# Side-chain swaps in a nanobody against a plasmid stabilization protein

Target, a plasmid stabilization protein from Flavobacteriales (possibly one domain of it): MGYKLQISEAADSDITHAIAYYEHIRKGLSIDFELCLEEGYADILRTPLGYQYRYEEVRVKFIRRFPFGIHYLVEGTDIYVLSVFHTSQNPKKWTNRLSSE

Starting binder, a 124-residue nanobody (VHH): QVQLVESGGGLVQTGDSLRLSCAASGRTDSLNTMGWFRQAPGKERELVAAILLRTGTTYYADFAKGRFTISRDNAKNMLYLRMSSLKPEDTAVYYCAAGPALSFRKKAEEYDYWGQGTQVTVSS

Structure prediction before any mutation:
Amino acid sequence: MGYKLQISEAADSDITHAIAYYEHIRKGLSIDFELCLEEGYADILRTPLGYQYRYEEVRVKFIRRFPFGIHYLVEGTDIYVLSVFHTSQNPKKWTNRLSSE
Amino acid sequence: QVQLVESGGGLVQTGDSLRLSCAASGRTDSLNTMGWFRQAPGKERELVAAILLRTGTTYYADFAKGRFTISRDNAKNMLYLRMSSLKPEDTAVYYCAAGPALSFRKKAEEYDYWGQGTQVTVSS
């Protein structure tokens, strides 16, 4: 019945870099980022098809407080997070992850 | 303050399936992330899979994708690893780990609590 959400290696790398960035800016800020990211996962799990397509079948959920989007695919009841990108990043970086194997 | 106890290891043959269980007890309300690590002889502990307890969000190492499934039962404080299509290279001691982190941690030193491990041996 429920959806399952899985984080890709590429998305995990994105998250790791964002965590390091915010911890460098201010001790403890990365915890706030992680909480907002977890809220984003929960929102996606609640309404997986409710967020805007950006390209192909990739949807984006923008998280609170931080200028990041969760880019994901839905296949059946499986949700695959492809990237966690800063909102100012070049859209072509998103398509490279879809065409790269 | 948190205790982790693994079970379900054993000797199996190539191609077999095996399910590992990890029972968590104590102050489990502080835990946000759990995972399975493995350590083959002469190698460092490596992450197999991790799960965020609040959402059930998962992460898998490349070697585990498509063959292994991590899951949890929060009501019973149980973590599971179902392993299928086992290969001799999966032979290792498997450890349950837990901590308060709100996102995945790949390094063993970032987890606060550990079980004693359960041996999985896959013969040809």

The target site combined strand residues Leu5 and Ile7 with a helical surface. There, nonpolar Ile15, Ile19, Ile31, Leu35, Leu37, Ala42 and Leu45 lay alongside aromatic Tyr41 and acidic Asp12, Glu34 and Glu38.

Every structure and effect on binding was computed, and none was measured. Numbering is sequential along each chain and follows no antibody scheme. Each trial was made on the current lead, the best design up to that point. The first lead was the starting nanobody, which could not be placed reliably on the target.

## 1. p.Leu102Pro

The binder was changed by p.Leu102Pro in CDR3, and predicted binding was impaired. Neither version had a dependable bound structure, so contacts could not explain the drop. The starting design remained the current lead.

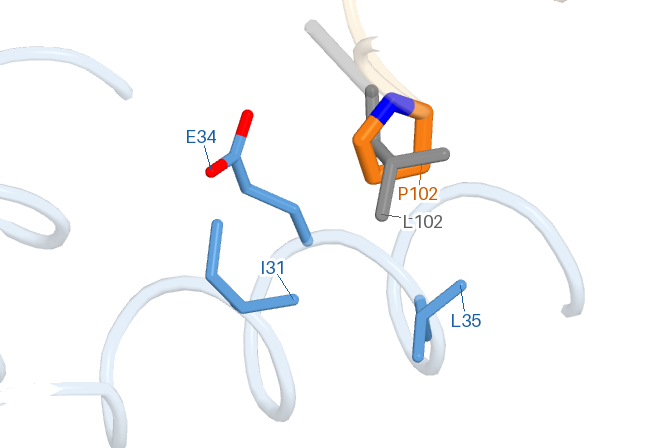
The p.Leu102Pro swap, with the old side chain in gray, the new one in orange and target Ile31, Glu34 and Leu35 in blue. Each close-up shows one of several predicted models, with close polar atoms joined by dashes; the discussion ignores those that don't recur across predictions.

## 2. p.Ala101His and p.Ser103Gln

The outcome of p.Ala101His with p.Ser103Gln, both in CDR3, was a predicted stabilization of the complex. A credible binding mode emerged. Binder Gln103 lay against target Ile15, Ile19, Glu34, Leu37 and Tyr41. Its side chain hydrogen-bonded to Tyr41 and the Glu34 backbone, while its own backbone bonded to Glu34. Binder His101 only grazed Glu34.

Glutamine reaches farther than serine, and its methylenes and polar tip plausibly suited this mixed surface, although neither swap was tested alone. Both were carried forward.

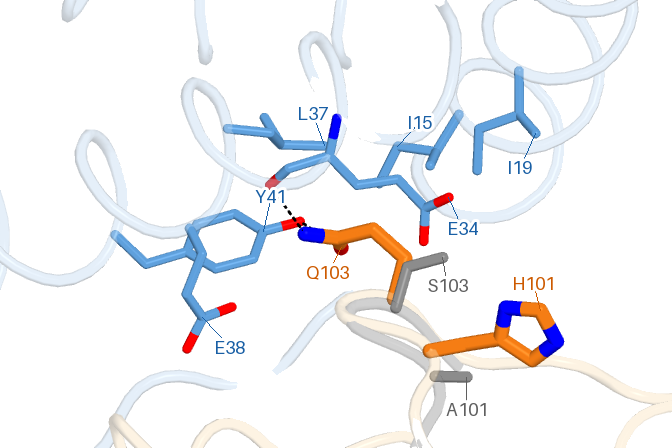
The p.Ser103Gln and p.Ala101His swaps with target Ile15, Ile19, Glu34, Leu37, Glu38 and Tyr41.

## 3. p.Thr58Ser and p.Gln103Arg

Relative to the current lead, p.Thr58Ser in CDR2 with p.Gln103Arg in CDR3 was predicted to strongly disfavor complex formation. Binder Thr58 had paired backbone to backbone with target Leu5 and Ile7, and Gln103 had nestled among the helical residues. The variant had no reliable placement. A longer, charged arginine may have suited that niche poorly, but the two effects could not be separated. Both swaps were dropped.

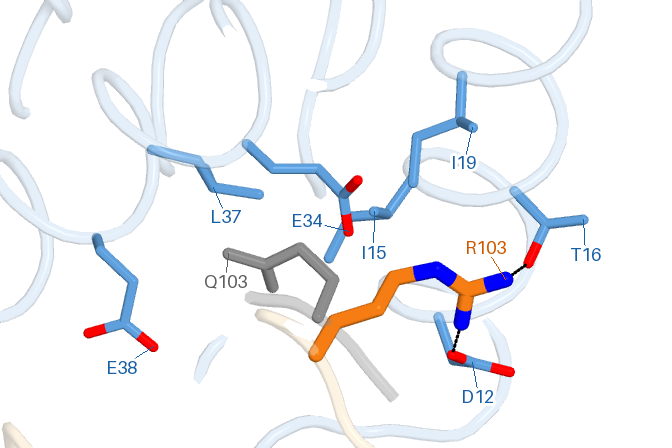
The p.Gln103Arg swap with target Asp12, Ile15, Thr16, Ile19, Glu34, Leu37 and Glu38.

## 4. p.Thr58Ile

In the predictions, p.Thr58Ile appeared neutral. Binder Ile58 kept the main-chain hydrogen bonds to target Leu5 and Ile7. Such strand pairing does not directly involve the side chain, which probably explained the tolerance. The current lead kept Thr58.

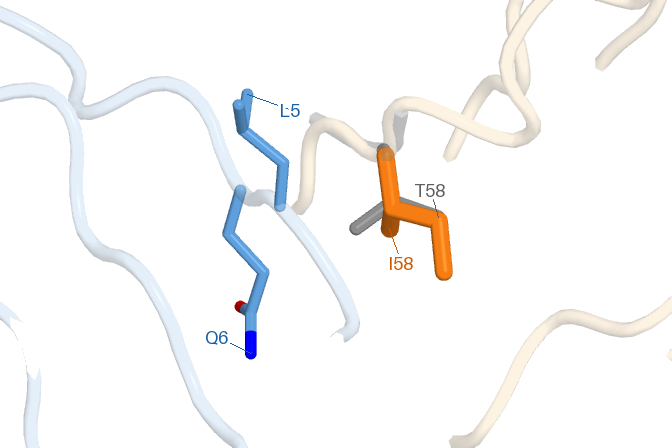
The p.Thr58Ile swap beside target Leu5 and Gln6.

## 5. p.Arg54Ile and p.Phe104Ile

Here p.Arg54Ile in CDR2 and p.Phe104Ile in CDR3 were examined, and modelled binding was greatly diminished. Binder Arg54 had rested on target Glu38, and binder Phe104 on target Ile7. Afterward, no trustworthy complex was found. Losing the broad aromatic ring may have mattered, but neither swap was isolated, and neither was kept.

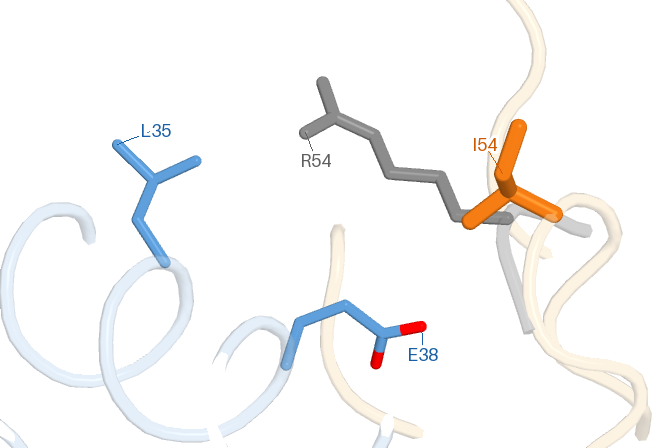
The p.Arg54Ile swap, laid onto the earlier design's pose, with target Leu35 and Glu38.

## 6. p.Arg105Pro

CDR3 was changed by p.Arg105Pro, and a severe impairment of predicted binding followed. Binder Arg105 had formed a salt bridge with target Glu34, whereas the variant could not be positioned with confidence. Proline removes the charge and restricts the backbone, and either could have been responsible. Arg105 stayed.

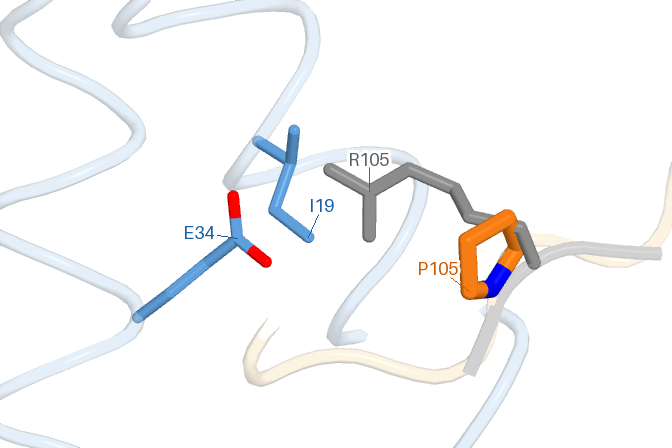
The p.Arg105Pro swap, laid onto the earlier design's pose, with target Ile19 and Glu34.

## 7. p.Leu52Glu, p.Tyr59Leu and p.Phe104Tyr

The computed outcome of p.Leu52Glu and p.Tyr59Leu in CDR2, with p.Phe104Tyr in CDR3, was a much less stable complex. Binder Leu52 had leaned on target Glu38 and Tyr41. Binder Tyr59 had contacted target Glu9 and Asp12, hydrogen-bonding to Glu9, while Phe104 had met target Ile7.

No convincing arrangement remained. A new carboxylate near Glu38 could have been repelled, though the other swaps may have contributed. All three were discarded.

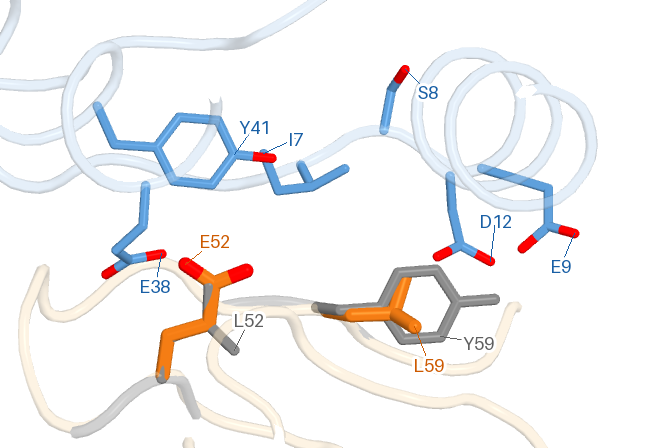
The p.Tyr59Leu and p.Leu52Glu swaps, laid onto the earlier design's pose, with target Ile7, Ser8, Glu9, Asp12, Glu38 and Tyr41.

## 8. p.Tyr59Gly

Compared with the current lead, p.Tyr59Gly seemed to disfavor the modelled complex. Binder Gly59 merely brushed target Ile7, and the tyrosine's hydrogen bond to Glu9 and packing against Glu9 and Asp12 were gone. This suggested that a large side chain with a hydrogen-bond donor served the acidic patch well. Tyr59 was retained.

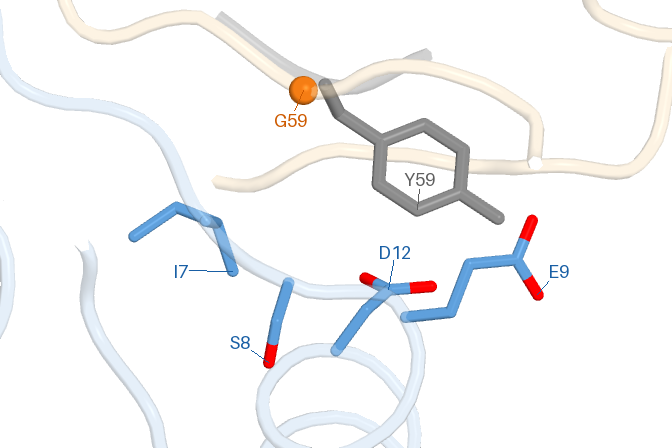
The p.Tyr59Gly swap with target Ile7, Ser8, Glu9 and Asp12.

## 9. p.Arg105Asn

As computed, p.Arg105Asn appeared to compromise binding severely. The salt-bridge partner of target Glu34 was removed, and the binder's placement became uncertain. Asparagine lacks proline's backbone constraint, so the shared result pointed to arginine's charge and reach. The swap was rejected.

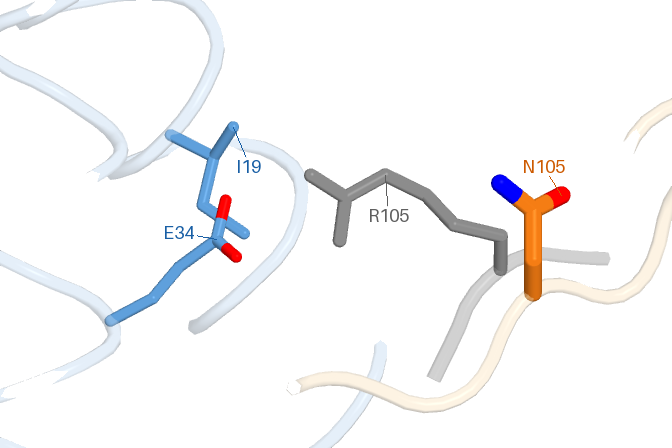
The p.Arg105Asn swap near target Ile19 and Glu34.

## 10. p.Leu52Phe

This trial examined p.Leu52Phe, which sharply diminished predicted binding. Binder Leu52 had fitted against target Glu38 and Tyr41, but phenylalanine gave no dependable complex. Both are hydrophobic, so the ring's size or shape was the likelier problem. Leu52 stayed.

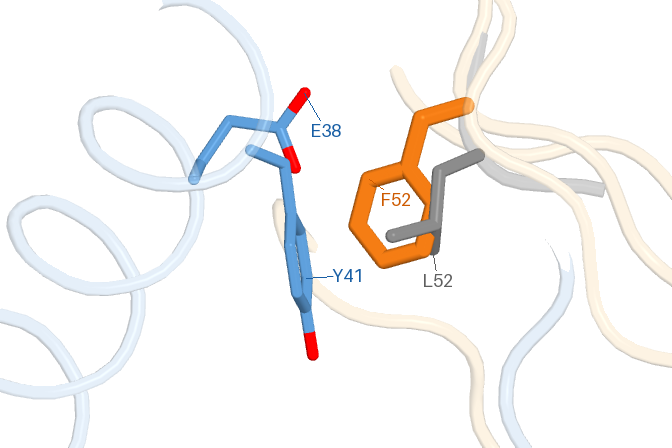
The p.Leu52Phe swap with target Glu38 and Tyr41.

## 11. p.Thr57Val

The binder was changed by p.Thr57Val in CDR2, and predicted binding was enhanced. Like threonine, Val57 sat against target Leu5, Ile7 and Tyr41. Trading a hydroxyl for a methyl preserved the shape and probably matched this nonpolar patch better.

Nearby, binder Thr58 gained a hydrogen bond to the target Leu5 backbone. Binder Thr55 lost its bond to target Glu38 and its packing against Tyr41 and Ala42. The variant became the current lead.

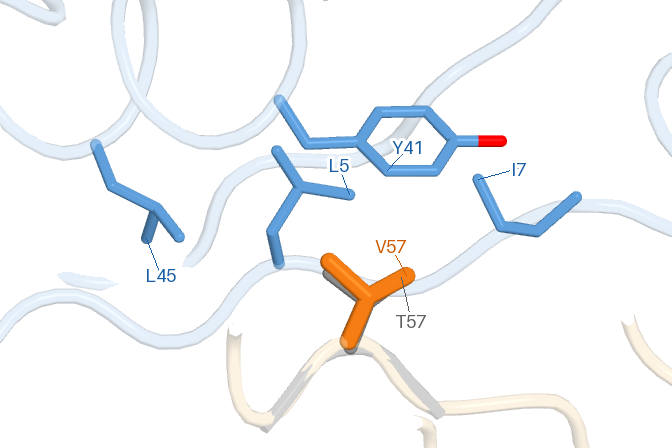
The p.Thr57Val swap among target Leu5, Ile7, Tyr41 and Leu45.

## 12. p.Leu52Phe and p.Phe104Tyr

The outcome of p.Leu52Phe with p.Phe104Tyr was a large predicted destabilization. In the current lead, binder Leu52 touched target Tyr41 and binder Phe104 touched target Ile7. The variant lacked a credible binding mode. Phe52 alone had done similar damage in trial 10, so the result said little about Tyr104. Neither swap was kept.

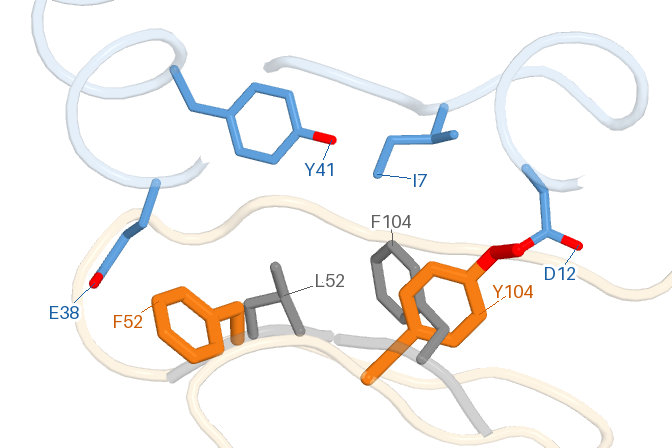
The p.Phe104Tyr and p.Leu52Phe swaps with target Ile7, Asp12, Glu38 and Tyr41.

## 13. p.Thr58Leu

Relative to the current lead, p.Thr58Leu seemed to leave predicted complex formation about the same. Backbone pairing with target Leu5 and Ile7 persisted. Leucine gave up threonine's side-chain bond to the Leu5 backbone but gained contact with target Gln6, while binder Asp62 came close to the like-charged target Glu9. These changes may have been minor or offset one another. Thr58 remained.

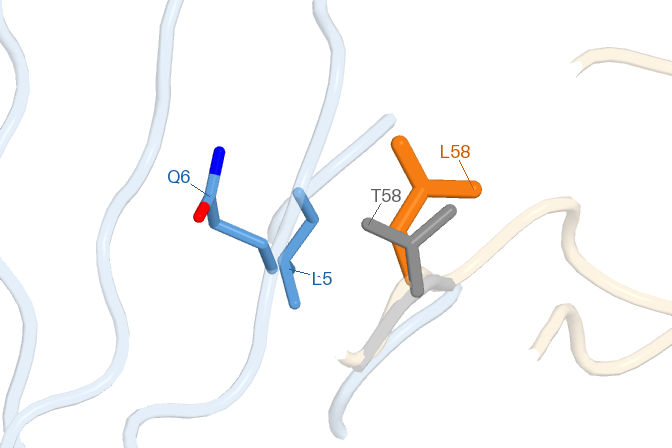
The p.Thr58Leu swap beside target Leu5 and Gln6.

## 14. p.Leu102His

In the predictions, p.Leu102His appeared to boost binding. Binder His102 preserved leucine's contacts with target Glu34 and Leu35, added packing and a hydrogen bond with Glu38, and bonded to Glu34 through its backbone. A ring that can also donate a hydrogen bond plausibly suited this acidic stretch.

Elsewhere, binder Asn32 and Thr55 gained hydrogen bonds to target Glu38, and Thr55 regained contact with target Ala42. Binder Gln103 lost its backbone bond to Glu34. His102 was carried forward.

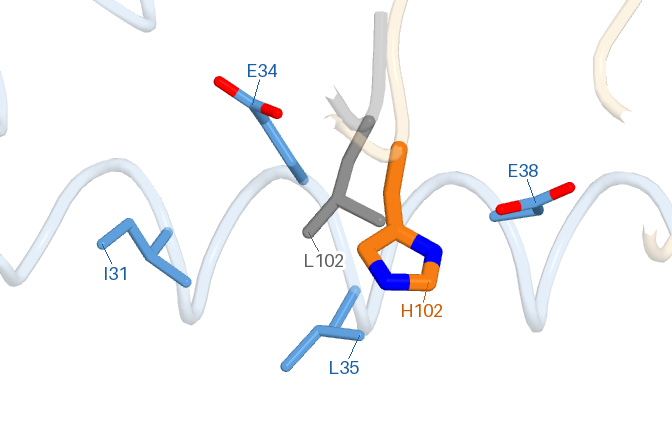
The p.Leu102His swap with target Ile31, Glu34, Leu35 and Glu38.

## 15. p.Thr55Val, p.Tyr59Leu and p.Gln103Arg

Here p.Thr55Val and p.Tyr59Leu in CDR2 were examined with p.Gln103Arg in CDR3, and computed binding was greatly diminished. Binder Val55 still touched target Glu38 and Ala42 but lacked the hydrogen bond to Glu38. Binder Leu59 kept target Ile7 and Asp12 but lost Glu9. Binder Arg103 gained a salt bridge to target Asp12 and a hydrogen bond to Thr16, while giving up Ile15 and the bond to Tyr41.

Binder Asn32 and Leu52 also lost their Glu38 contacts, His102 lost its backbone bond to Glu34, and Asp62 approached target Glu9. The new salt bridge apparently could not repay these scattered losses, which could not be pinned on one swap. The current lead was unchanged.

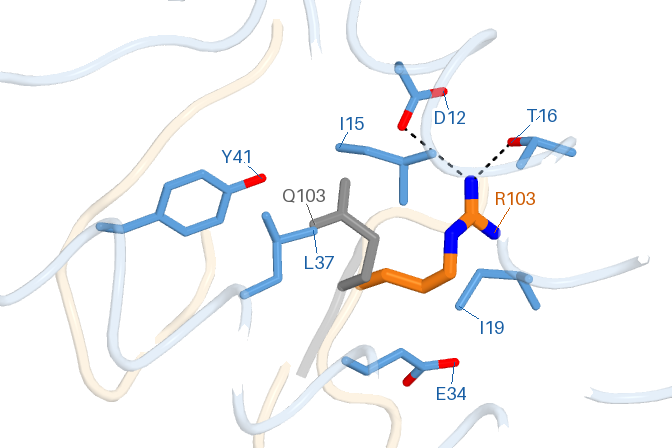
The p.Gln103Arg swap with target Asp12, Ile15, Thr16, Ile19, Glu34, Leu37 and Tyr41.

## 16. p.Arg54Ile, p.Thr55Ala and p.Phe104Tyr

The predicted outcome of p.Arg54Ile, p.Thr55Ala and p.Phe104Tyr was a more stable complex. Binder Arg54 had only skimmed target Leu35 and Glu38, whereas Ile54 packed against Glu38 and bonded to it through the backbone. Binder Ala55 replaced threonine's side-chain bond to Glu38 with a backbone bond, and added target Tyr41 to its contacts with Glu38 and Ala42. Binder Tyr104 kept target Ile7 and also reached Asp12.

Binder Asn32 lost its bond to Glu38, and Thr58 lost its pairing with target Leu5 and Ile7. Smaller side chains may have let the CDR2 backbone settle around Glu38, but the gain belonged to the set. All three were kept, although Ile54 and Tyr104 had each appeared in losing combinations.

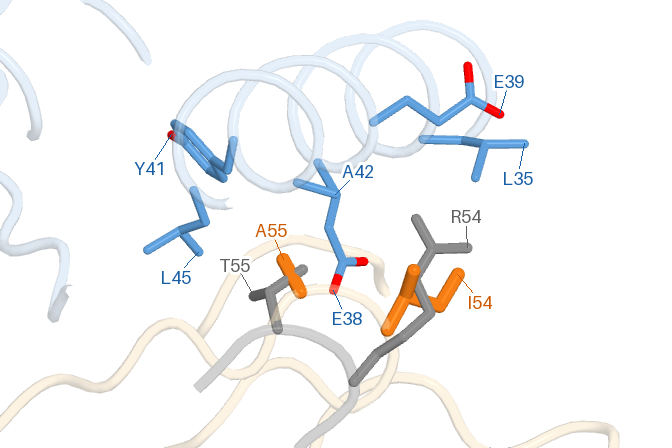
The p.Thr55Ala and p.Arg54Ile swaps with target Leu35, Glu38, Glu39, Tyr41, Ala42 and Leu45.

## The final design and what the target wants

Best design overall: QVQLVESGGGLVQTGDSLRLSCAASGRTDSLNTMGWFRQAPGKERELVAAILLIAGVTYYADFAKGRFTISRDNAKNMLYLRMSSLKPEDTAVYYCAAGPHHQYRKKAEEYDYWGQGTQVTVSS

It carried p.Arg54Ile, p.Thr55Ala, p.Thr57Val, p.Ala101His, p.Leu102His, p.Ser103Gln and p.Phe104Tyr. Its predicted binding was far better than that of the start, and its interface was modelled with confidence.

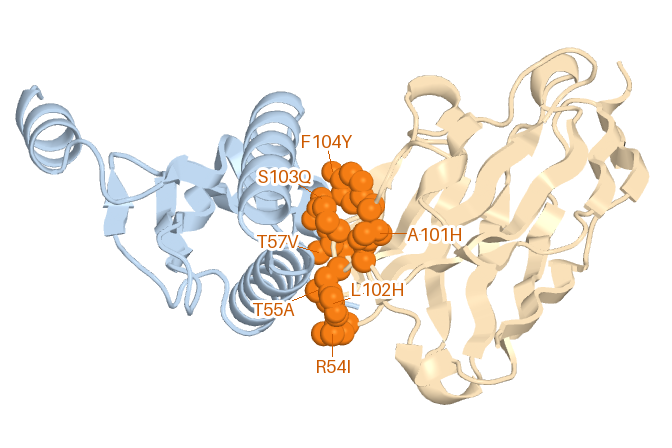
The whole final complex, with the target in pale blue, the binder in pale orange and side chains that differ from the start as orange spheres.

In CDR2, the predictions favored compact nonpolar side chains. Binder Leu52 lay against target Glu38 and Tyr41, and binder Val57 against target Leu5, Ile7 and Tyr41. Binder Ile54 and Ala55, adopted together with Tyr104, offered their backbones to Glu38. Position 58 tolerated isoleucine or leucine without benefit.

In CDR3, they favored side chains that combined packing with polar character: His102 at target Glu34, Leu35 and Glu38, Gln103 at target Ile15, Ile19 and Glu34, and an aromatic residue at 104 over target Ile7. Binder Arg105 and Lys106 supplied salt bridges to target Glu34 and Asp12, respectively.

The predictions disfavored phenylalanine at binder position 52, glycine at 59, proline at 102, and proline or asparagine at 105. Glutamate at 52, leucine at 59, arginine at 103 and isoleucine at 104 appeared only in losing combinations, so the case against them was weaker. Overall, the favored binder fitted the nonpolar patches closely and met the neighboring acids with well-placed hydrogen-bond donors and positive charges.